# Designing a minibinder against an MGMT family protein

The target is an MGMT family protein from Corallococcus: MPPKKPAAAPLPFHESVMHQVRSIPRGEVRSYAQVALYAGRPGGARGVGRELKLLPGTRTQVPWWRVIRSDGTLAPPVAHEQARRLRLEGVTVSERGQVFRVALKDREDG

The starting binder has this sequence: MPPRELTPAEIERVLEELVRRRSGPRRRNAESLLRRFRAYVRHPGDDRADDVRMVIGVVADYEDIADPTMRSLIASLERLLAQ

Folding the sequences together gives this model.
């Protein structure tokens, strides 16, 4: 259940993305598209990716590894590290060739 | 005081040394950064820049980002990628 909006002005996209990603429970995943939708920018999946690539200090405050591509695959530059972190949380990640993919059962909110 | 700006050749040397001095996940991530950096320099583009940014974050999780060499590396990469 997404958090309620503030009564004042809406959050900037960066803050909305970080809020949504921080809210992903241990052992669950969301796609970039899902994060973009809940952050108020449907179709903004690439924008979510850019926000998560910000400076190390910002990134270390959110569980970026719980965000995956919509087809269940992990981004190649970080796939080994992302898979390592996800597996520690009980998420099933298969590796076939150089492609890492989260099991379908682990990609749904419930 | 701003970190010293590294040239692409200096960035590559720092990354090569980082790979050499690390093992396990640290080395694997440093190798990914070096590989993505080389690809970016060979053929600059938004997708390759995004790849480099992604791996910078992972490497920084393992490294002392207060270290002057690491600060110079990260700042120089960000300037290069910001075009």
């Amino acid at each position: 259940m997404p958090p309620k909006k503030p009564a004042a002005a809406p959050l900037p996209f960066h803050e909305s993305v970080m809020h949504q990603v921080r809210s992903i429970p241990r052992g669950e995943v969301r796609s970039y598209a899902q994060v973009a939708l809940y952050a108020g920018r449907p179709g903004g999946a690439r924008g979510v990716g850019r926000e998560l690539k910000l400076l190390p200090g910002t990134r270390t405050q959110v569980p970026w590894w719980r965000v995956i591509r919509s087809d269940g695959t992990l981004a190649p530059p970080v796939a080994h590290e992302q898979a390592r972190r996800l597996r520690l949380e009980g998420v099933t990640v298969s590796e076939r060739g150089q492609v890492f993919r989260v099991a379908l059962k682990d990609r749904e909110d419930g | 005081m701003p970190p010293r700006e590294l040239t692409p050749a200096e960035i590559e040397r720092v990354l090569e040394e980082l790979v050499r001095r690390r093992s396990g996940p640290r080395r694997r991530n440093a190798e990914s950064l070096l590989r993505r950096f080389r690809a970016y320099v060979r053929h600059p583009g938004d997708d390759r820049a995004d790849d480099v940014r992604m791996v910078i974050g992972v490497v920084a999780d393992y490294e002392d980002i207060a270290d002057p060499t690491m600060r110079s590396l990260i700042a120089s990469l960000e300037r290069l990628l910001a075009q």

All structures and binding effects described here are predicted by computation, and none is measured.

## Along the binder's helix 3

Does M54V make the starting design, our first template, a better or a worse binder? A much worse one, by prediction. The binder's M54, in helix 3, lies against the target's K53, A75, P77 and V78, whereas the mutant has no reliable docked structure. Methionine is long and flexible, and a short, branched valine probably cannot fill the same space.

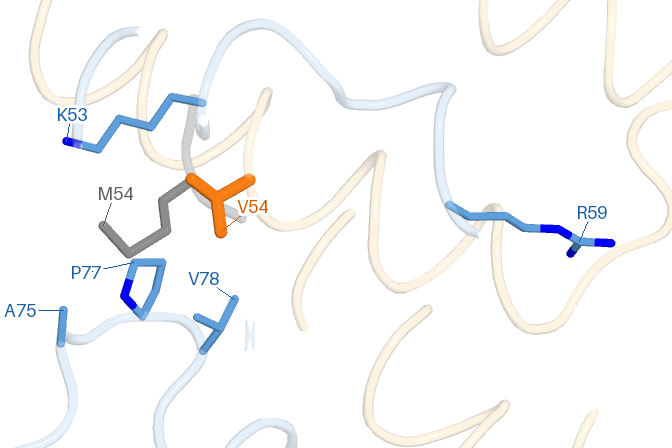
M54V near the target's K53, A75, P77 and V78, with the old side chain in gray, the new one in orange and target residues in blue. These views use one predicted model apiece and draw its polar contacts as dashes; the text follows the consensus of the predictions, so the two can differ.

Can you tell whether M54L together with V55G affects binding? It seems to: predicted binding weakens sharply, and the mutant cannot be placed with confidence. Leucine is hydrophobic but shaped differently from methionine, while glycine removes the side chain that the binder's V55 rests on the target's P77. Glycine also tends to loosen helices. Either mutation could be responsible.

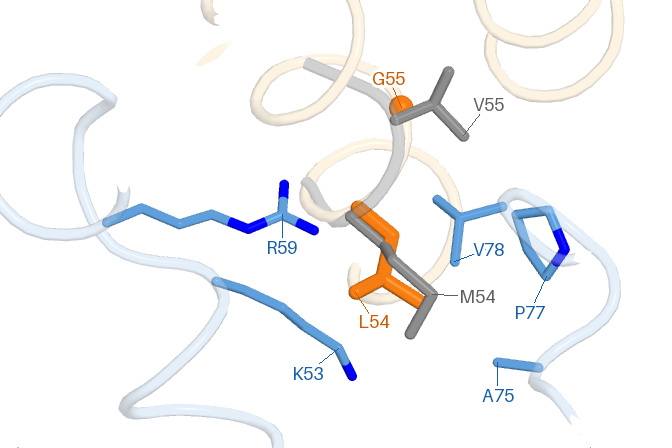
M54L and V55G, overlaid on the template's pose, with the target's K53, A75, P77 and V78.

Is V58F likely to make the binder stickier? No, it is predicted to be far less sticky. The binder's V58 nestles against the target's W64, V78 and E81, and with phenylalanine no convincing complex emerges. A ring is probably too bulky for a spot that valine already fills.

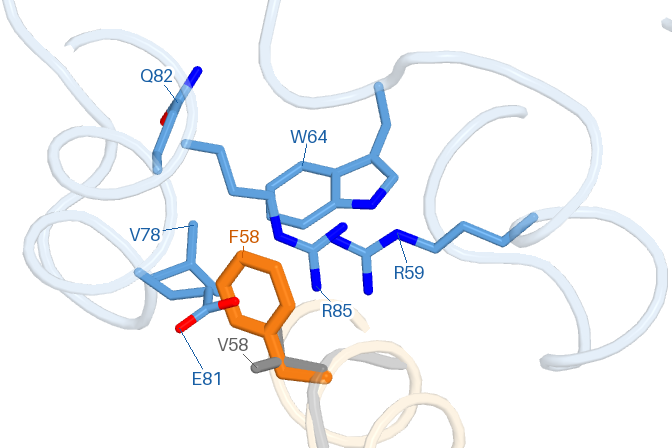
V58F, overlaid on the template's pose, with the target's W64, V78 and E81.

Would you expect a better or a worse binder from R53L? Neither; the prediction stays comparable, and we keep the template. The binder's R53 only grazes the target's K53, while leucine settles against it. Lysine's hydrocarbon stem can accommodate a nonpolar neighbor, but the closer contact brings no evident gain.

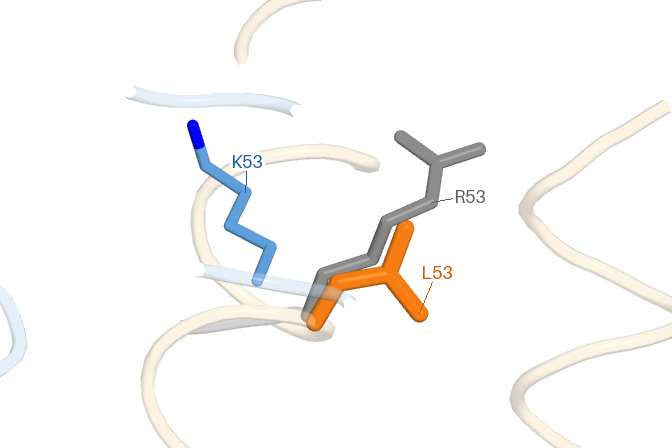
R53L beside the target's K53.

Does D50R affect how the binder holds the target? It appears to: modelled binding weakens greatly. The binder's D50 lies against the target's K53 and forms a salt bridge with it, and the mutant has no dependable binding mode. Reversing the charge plausibly turns attraction into repulsion.

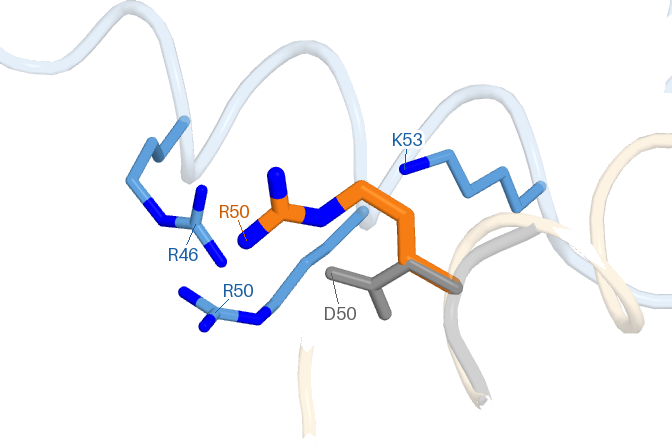
D50R, overlaid on the template's pose, with the target's R46, R50 and K53.

Are V58I and D61N together likely to make the binder stickier? No, far less sticky is the prediction, and the docking becomes uncertain. Isoleucine adds bulk where the binder's V58 meets the target's W64, V78 and E81. Asparagine removes the charge that pairs the binder's D61 with the target's R85. Crowding, the missing salt bridge or both could explain the drop.

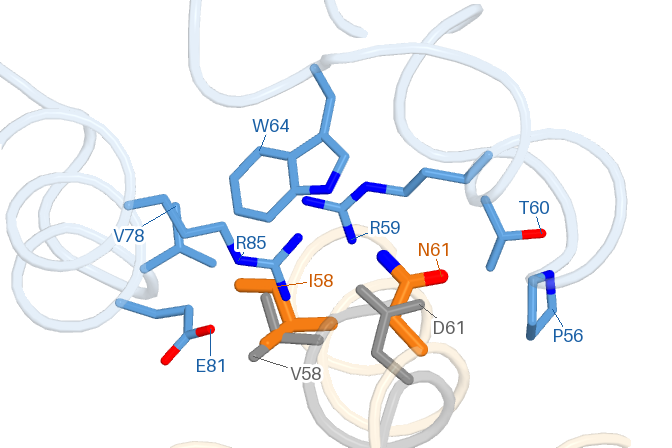
V58I and D61N, overlaid on the template's pose, with the target's W64, V78, E81 and R85.

## The flanking helices, 2 and 4

Does R36F give us a better or a worse binder? A better one, by prediction, and this mutant becomes the template. In helix 2, the binder's R36 leans on the target's P77, whereas phenylalanine covers both P76 and P77. Aromatic rings stack well against prolines, so this nonpolar stretch of target loop probably suits a flat ring better than a charged chain.

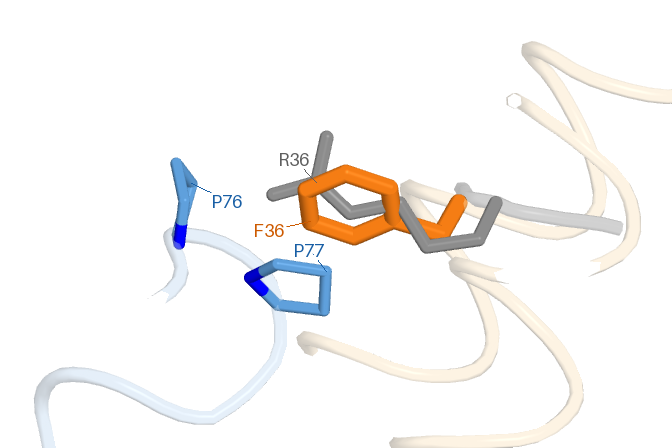
R36F beside the target's P76 and P77.

Can you tell whether I74A affects binding? It seems to: predicted binding falls steeply. In helix 4, the binder's I74 rests against the target's P56, and alanine makes no lasting contact with the target. The binder's M54 also loses touch with the target's P77, suggesting that the larger side chain helps seat the binder as a whole.

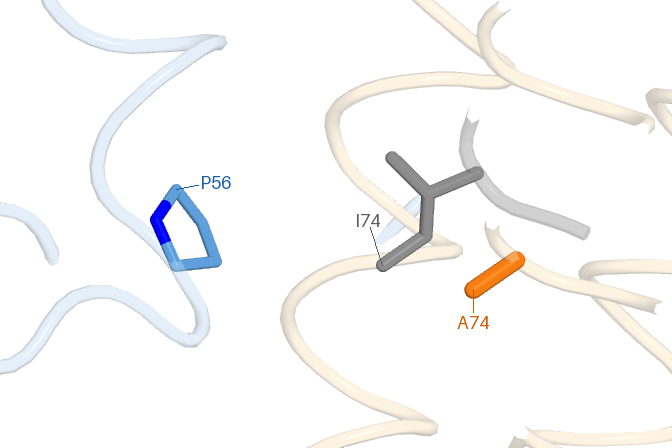
I74A beside the target's P56.

Is N29D likely to make the binder stickier? No, it is expected to be much less sticky. The binder's N29, in helix 2, hydrogen-bonds to the target's E81, and the mutant finds no trustworthy fit. Aspartate is about the same size, but it lacks the amide hydrogen-bond donor and brings a negative charge toward a glutamate, so repulsion is a likely cause.

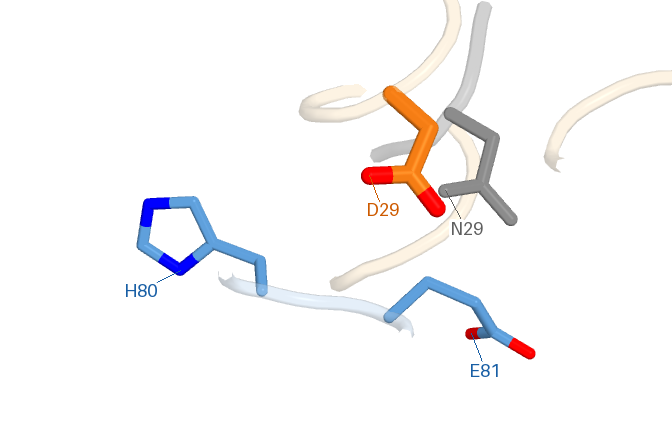
N29D near the target's H80 and E81.

## Across helices 2 and 3

Does D61E make a better or a worse binder? A better one in the prediction, so we adopt it as the template. At this stage the binder's D61, in helix 3, forms salt bridges with the target's R59 and R85, plus a backbone hydrogen bond with R59. Glutamate keeps the R85 bridge and hydrogen-bonds to the target's W64, although the R59 contacts drop out of this model. Its extra reach may help it span R85 and W64.

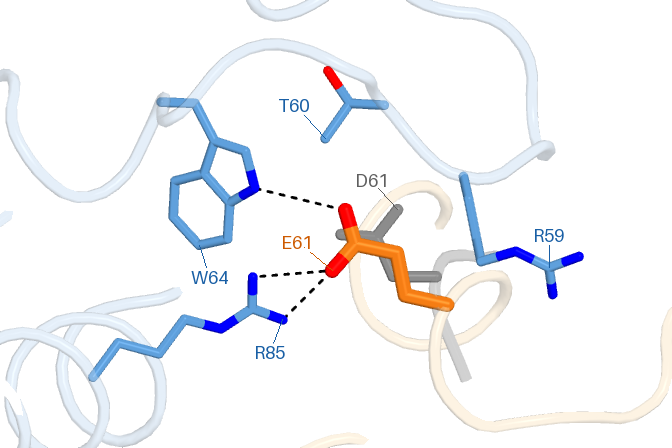
D61E among the target's R59, W64 and R85.

Do R28Y and F36L together affect binding? They seem to: predicted binding weakens. Tyrosine lies against the target's H80 just as the binder's R28 does, but leucine only brushes the target's P77, where F36 covers P76 and P77. The binder's S32 also loses its hydrogen bond to the P77 backbone, and its V58 parts from the target's V78. Losing the ring is a plausible cause, though we cannot separate the two mutations.

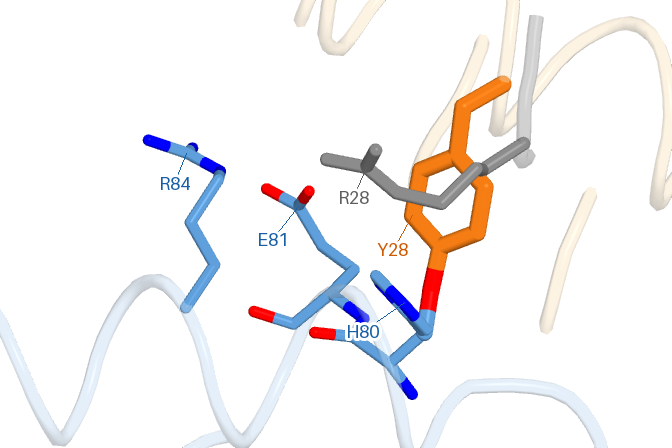
R28Y near the target's H80, E81 and R84.

Are R26A and N29S likely to make the binder stickier? No, predicted binding is about unchanged, and the template stays. Binder position 26, in helix 2, has no persistent target contact before or after. Serine at 29 gives up the hydrogen bond to the target's E81 and scarcely reaches it. That bond therefore looks dispensable here, which suggests that the trouble with N29D is its charge.

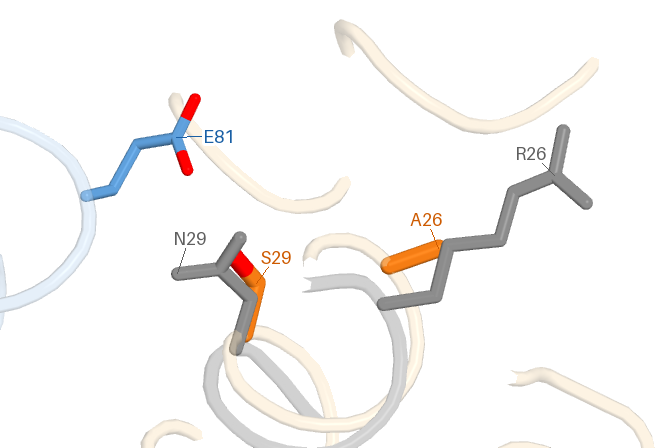
N29S and R26A, with the target's E81.

Do I56L and E61D make a better or a worse binder? Neither; the prediction is comparable, and we carry neither forward. Binder position 56, in helix 3, makes no regular target contact with either side chain. Aspartate at 61 only skims the target's W64 and R85, giving up glutamate's hydrogen bond and salt bridge. The contacts do not explain why this costs so little. Leucine may compensate, or glutamate's advantage may depend on context.

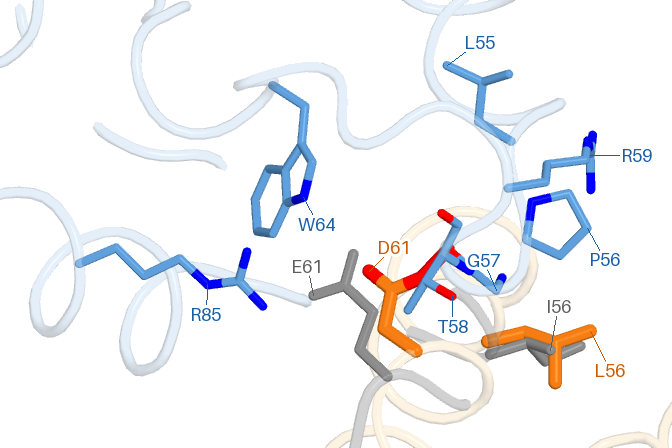
E61D and I56L, with the target's L55, W64, R59 and R85.

Can you tell whether R42A with I56A affects binding? It seems to: predicted binding improves, and both mutations enter the template. Binder position 42, in helix 2, has no stable target contact either way. Alanine at 56 lightly touches the target's L55, where isoleucine has no lasting contact, and the binder's R53 now rests on the target's K53. Smaller side chains might let the binder settle differently, but these modest changes neither explain the gain nor tell us which mutation earns it.

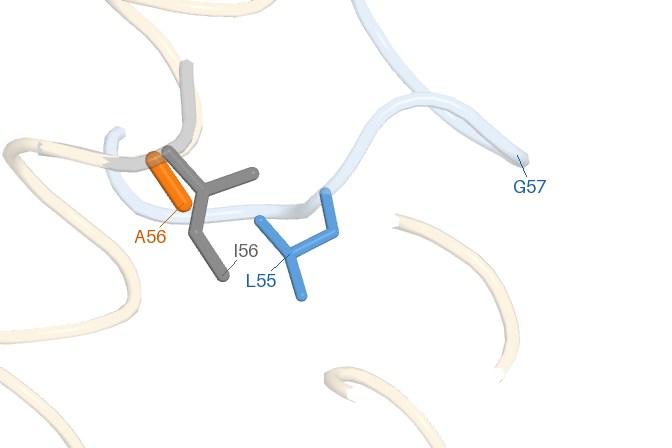
I56A near the target's L55 and G57.

Are E61F and Y62F likely to make the binder stickier? No, the prediction is far less sticky, with no credible bound arrangement. In this template the binder's E61 forms salt bridges with the target's R59 and R85 and hydrogen-bonds to W64. Its neighbor Y62 lies against the target's E81 and hydrogen-bonds to E81 and R84. Phenylalanines offer neither the charge nor the hydroxyl that this polar patch seems to favor, though their separate costs are unknown.

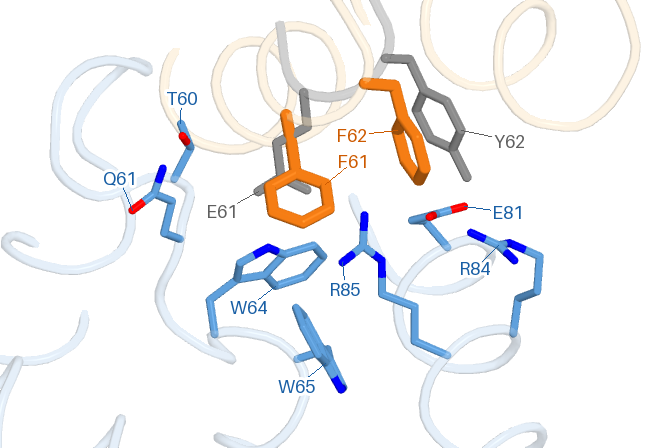
E61F and Y62F among the target's W64, E81, R84 and R85.

Would A60D make a better or a worse binder? Neither; modelled binding stays comparable, and the template keeps alanine. The binder's A60, in helix 3, sits against the target's P56, while aspartate makes only glancing contact with P56 and R59. An acid near an arginine might sound attractive, but no salt bridge appears.

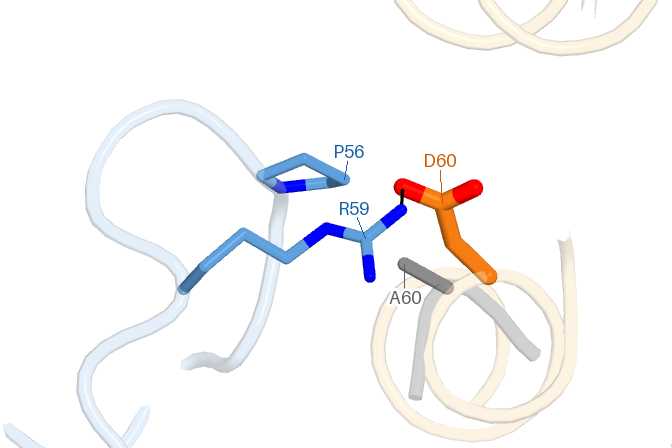
A60D near the target's P56 and R59.

Do F36A and V55G together affect binding? They appear to: predicted binding weakens greatly. Alanine at binder position 36 leaves the target's P76 and P77, and glycine at 55 trades valine's packing on P77 for a faint touch on P77 and V78. The binder's M54 also loses P77, and its S32 now rests against that proline without the backbone hydrogen bond. A new salt bridge from the binder's D47 to the target's R46 does not make up the difference. Uncovering the prolines is the likely problem, with each mutation's share unresolved.

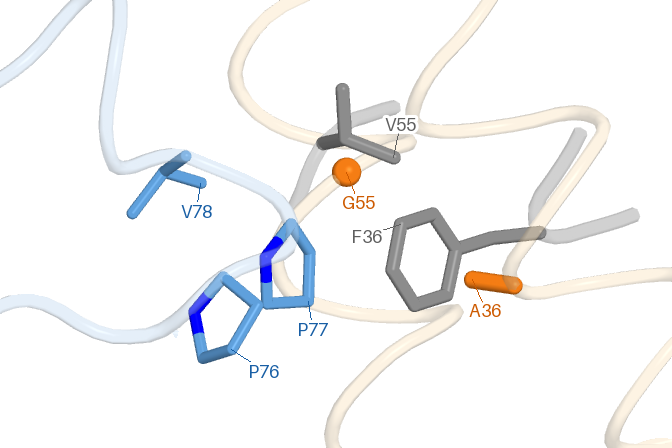
V55G and F36A beside the target's P76, P77 and V78.

Is R53E likely to make the binder stickier? No, it is predicted to be much less sticky. The binder's R53 now lies against the target's K53, so an acid might seem a natural partner, yet the mutant cannot be docked reliably. The contacts do not explain this. Since leucine is tolerated in an earlier template, a positive charge does not look essential; perhaps glutamate sits poorly near the binder's own D50.

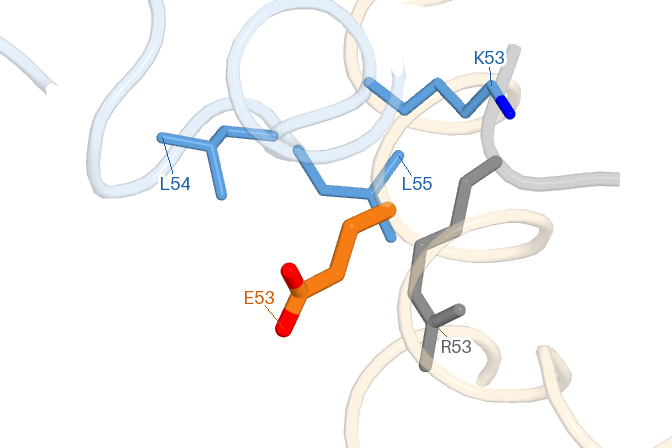
R53E, overlaid on the template's pose, with the target's K53, L54 and L55.

## What the target wants from a binder

The best design carries R36F, R42A, I56A and D61E. Its interface is modelled with confidence, and it is predicted to bind far better than the starting design.

Its sequence is: MPPRELTPAEIERVLEELVRRRSGPRRRNAESLLRFFRAYVAHPGDDRADDVRMVAGVVAEYEDIADPTMRSLIASLERLLAQ

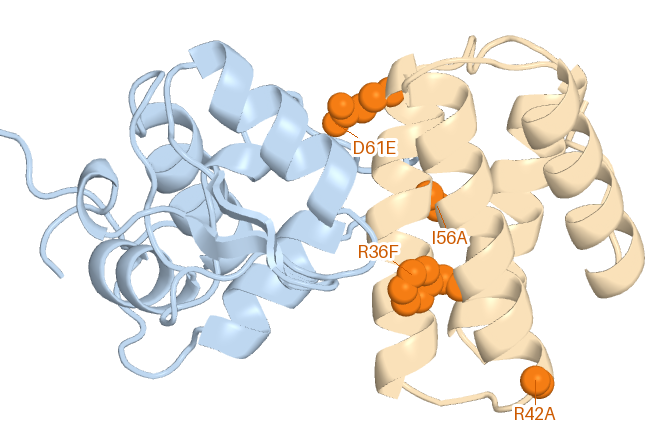
The whole final complex, with the target in pale blue, the binder in pale orange and side chains that differ from the start as orange spheres.

The predictions favor close, nonpolar cover for the target's loop from A75 to V78. On the binder, that means an aromatic ring at 36, methionine at 54 and compact valines at 55 and 58, although the evidence for 55 comes only from paired mutations. A sizable hydrophobic residue at 74 is also favored, even though its contact with the target's P56 is not evident in the final model.

Around this center, the predictions favor an acid at binder position 50 for the target's K53, and another at 61, probably glutamate, for the target's R59, W64 and R85. The binder's Y62 supplies hydrogen bonds to the target's E81 and R84, though it is never tested alone. Position 29, also facing E81, does best with a neutral polar side chain. Alanines at binder positions 42 and 56 are favored as a pair, while 26 and 60 appear tolerant.

The predictions argue against shrinking the binder's side chains at 54 or 74, stripping its cover from the target's prolines, placing a bulky ring at 58, putting a positive charge at 50, or introducing an acid at 29 or 53.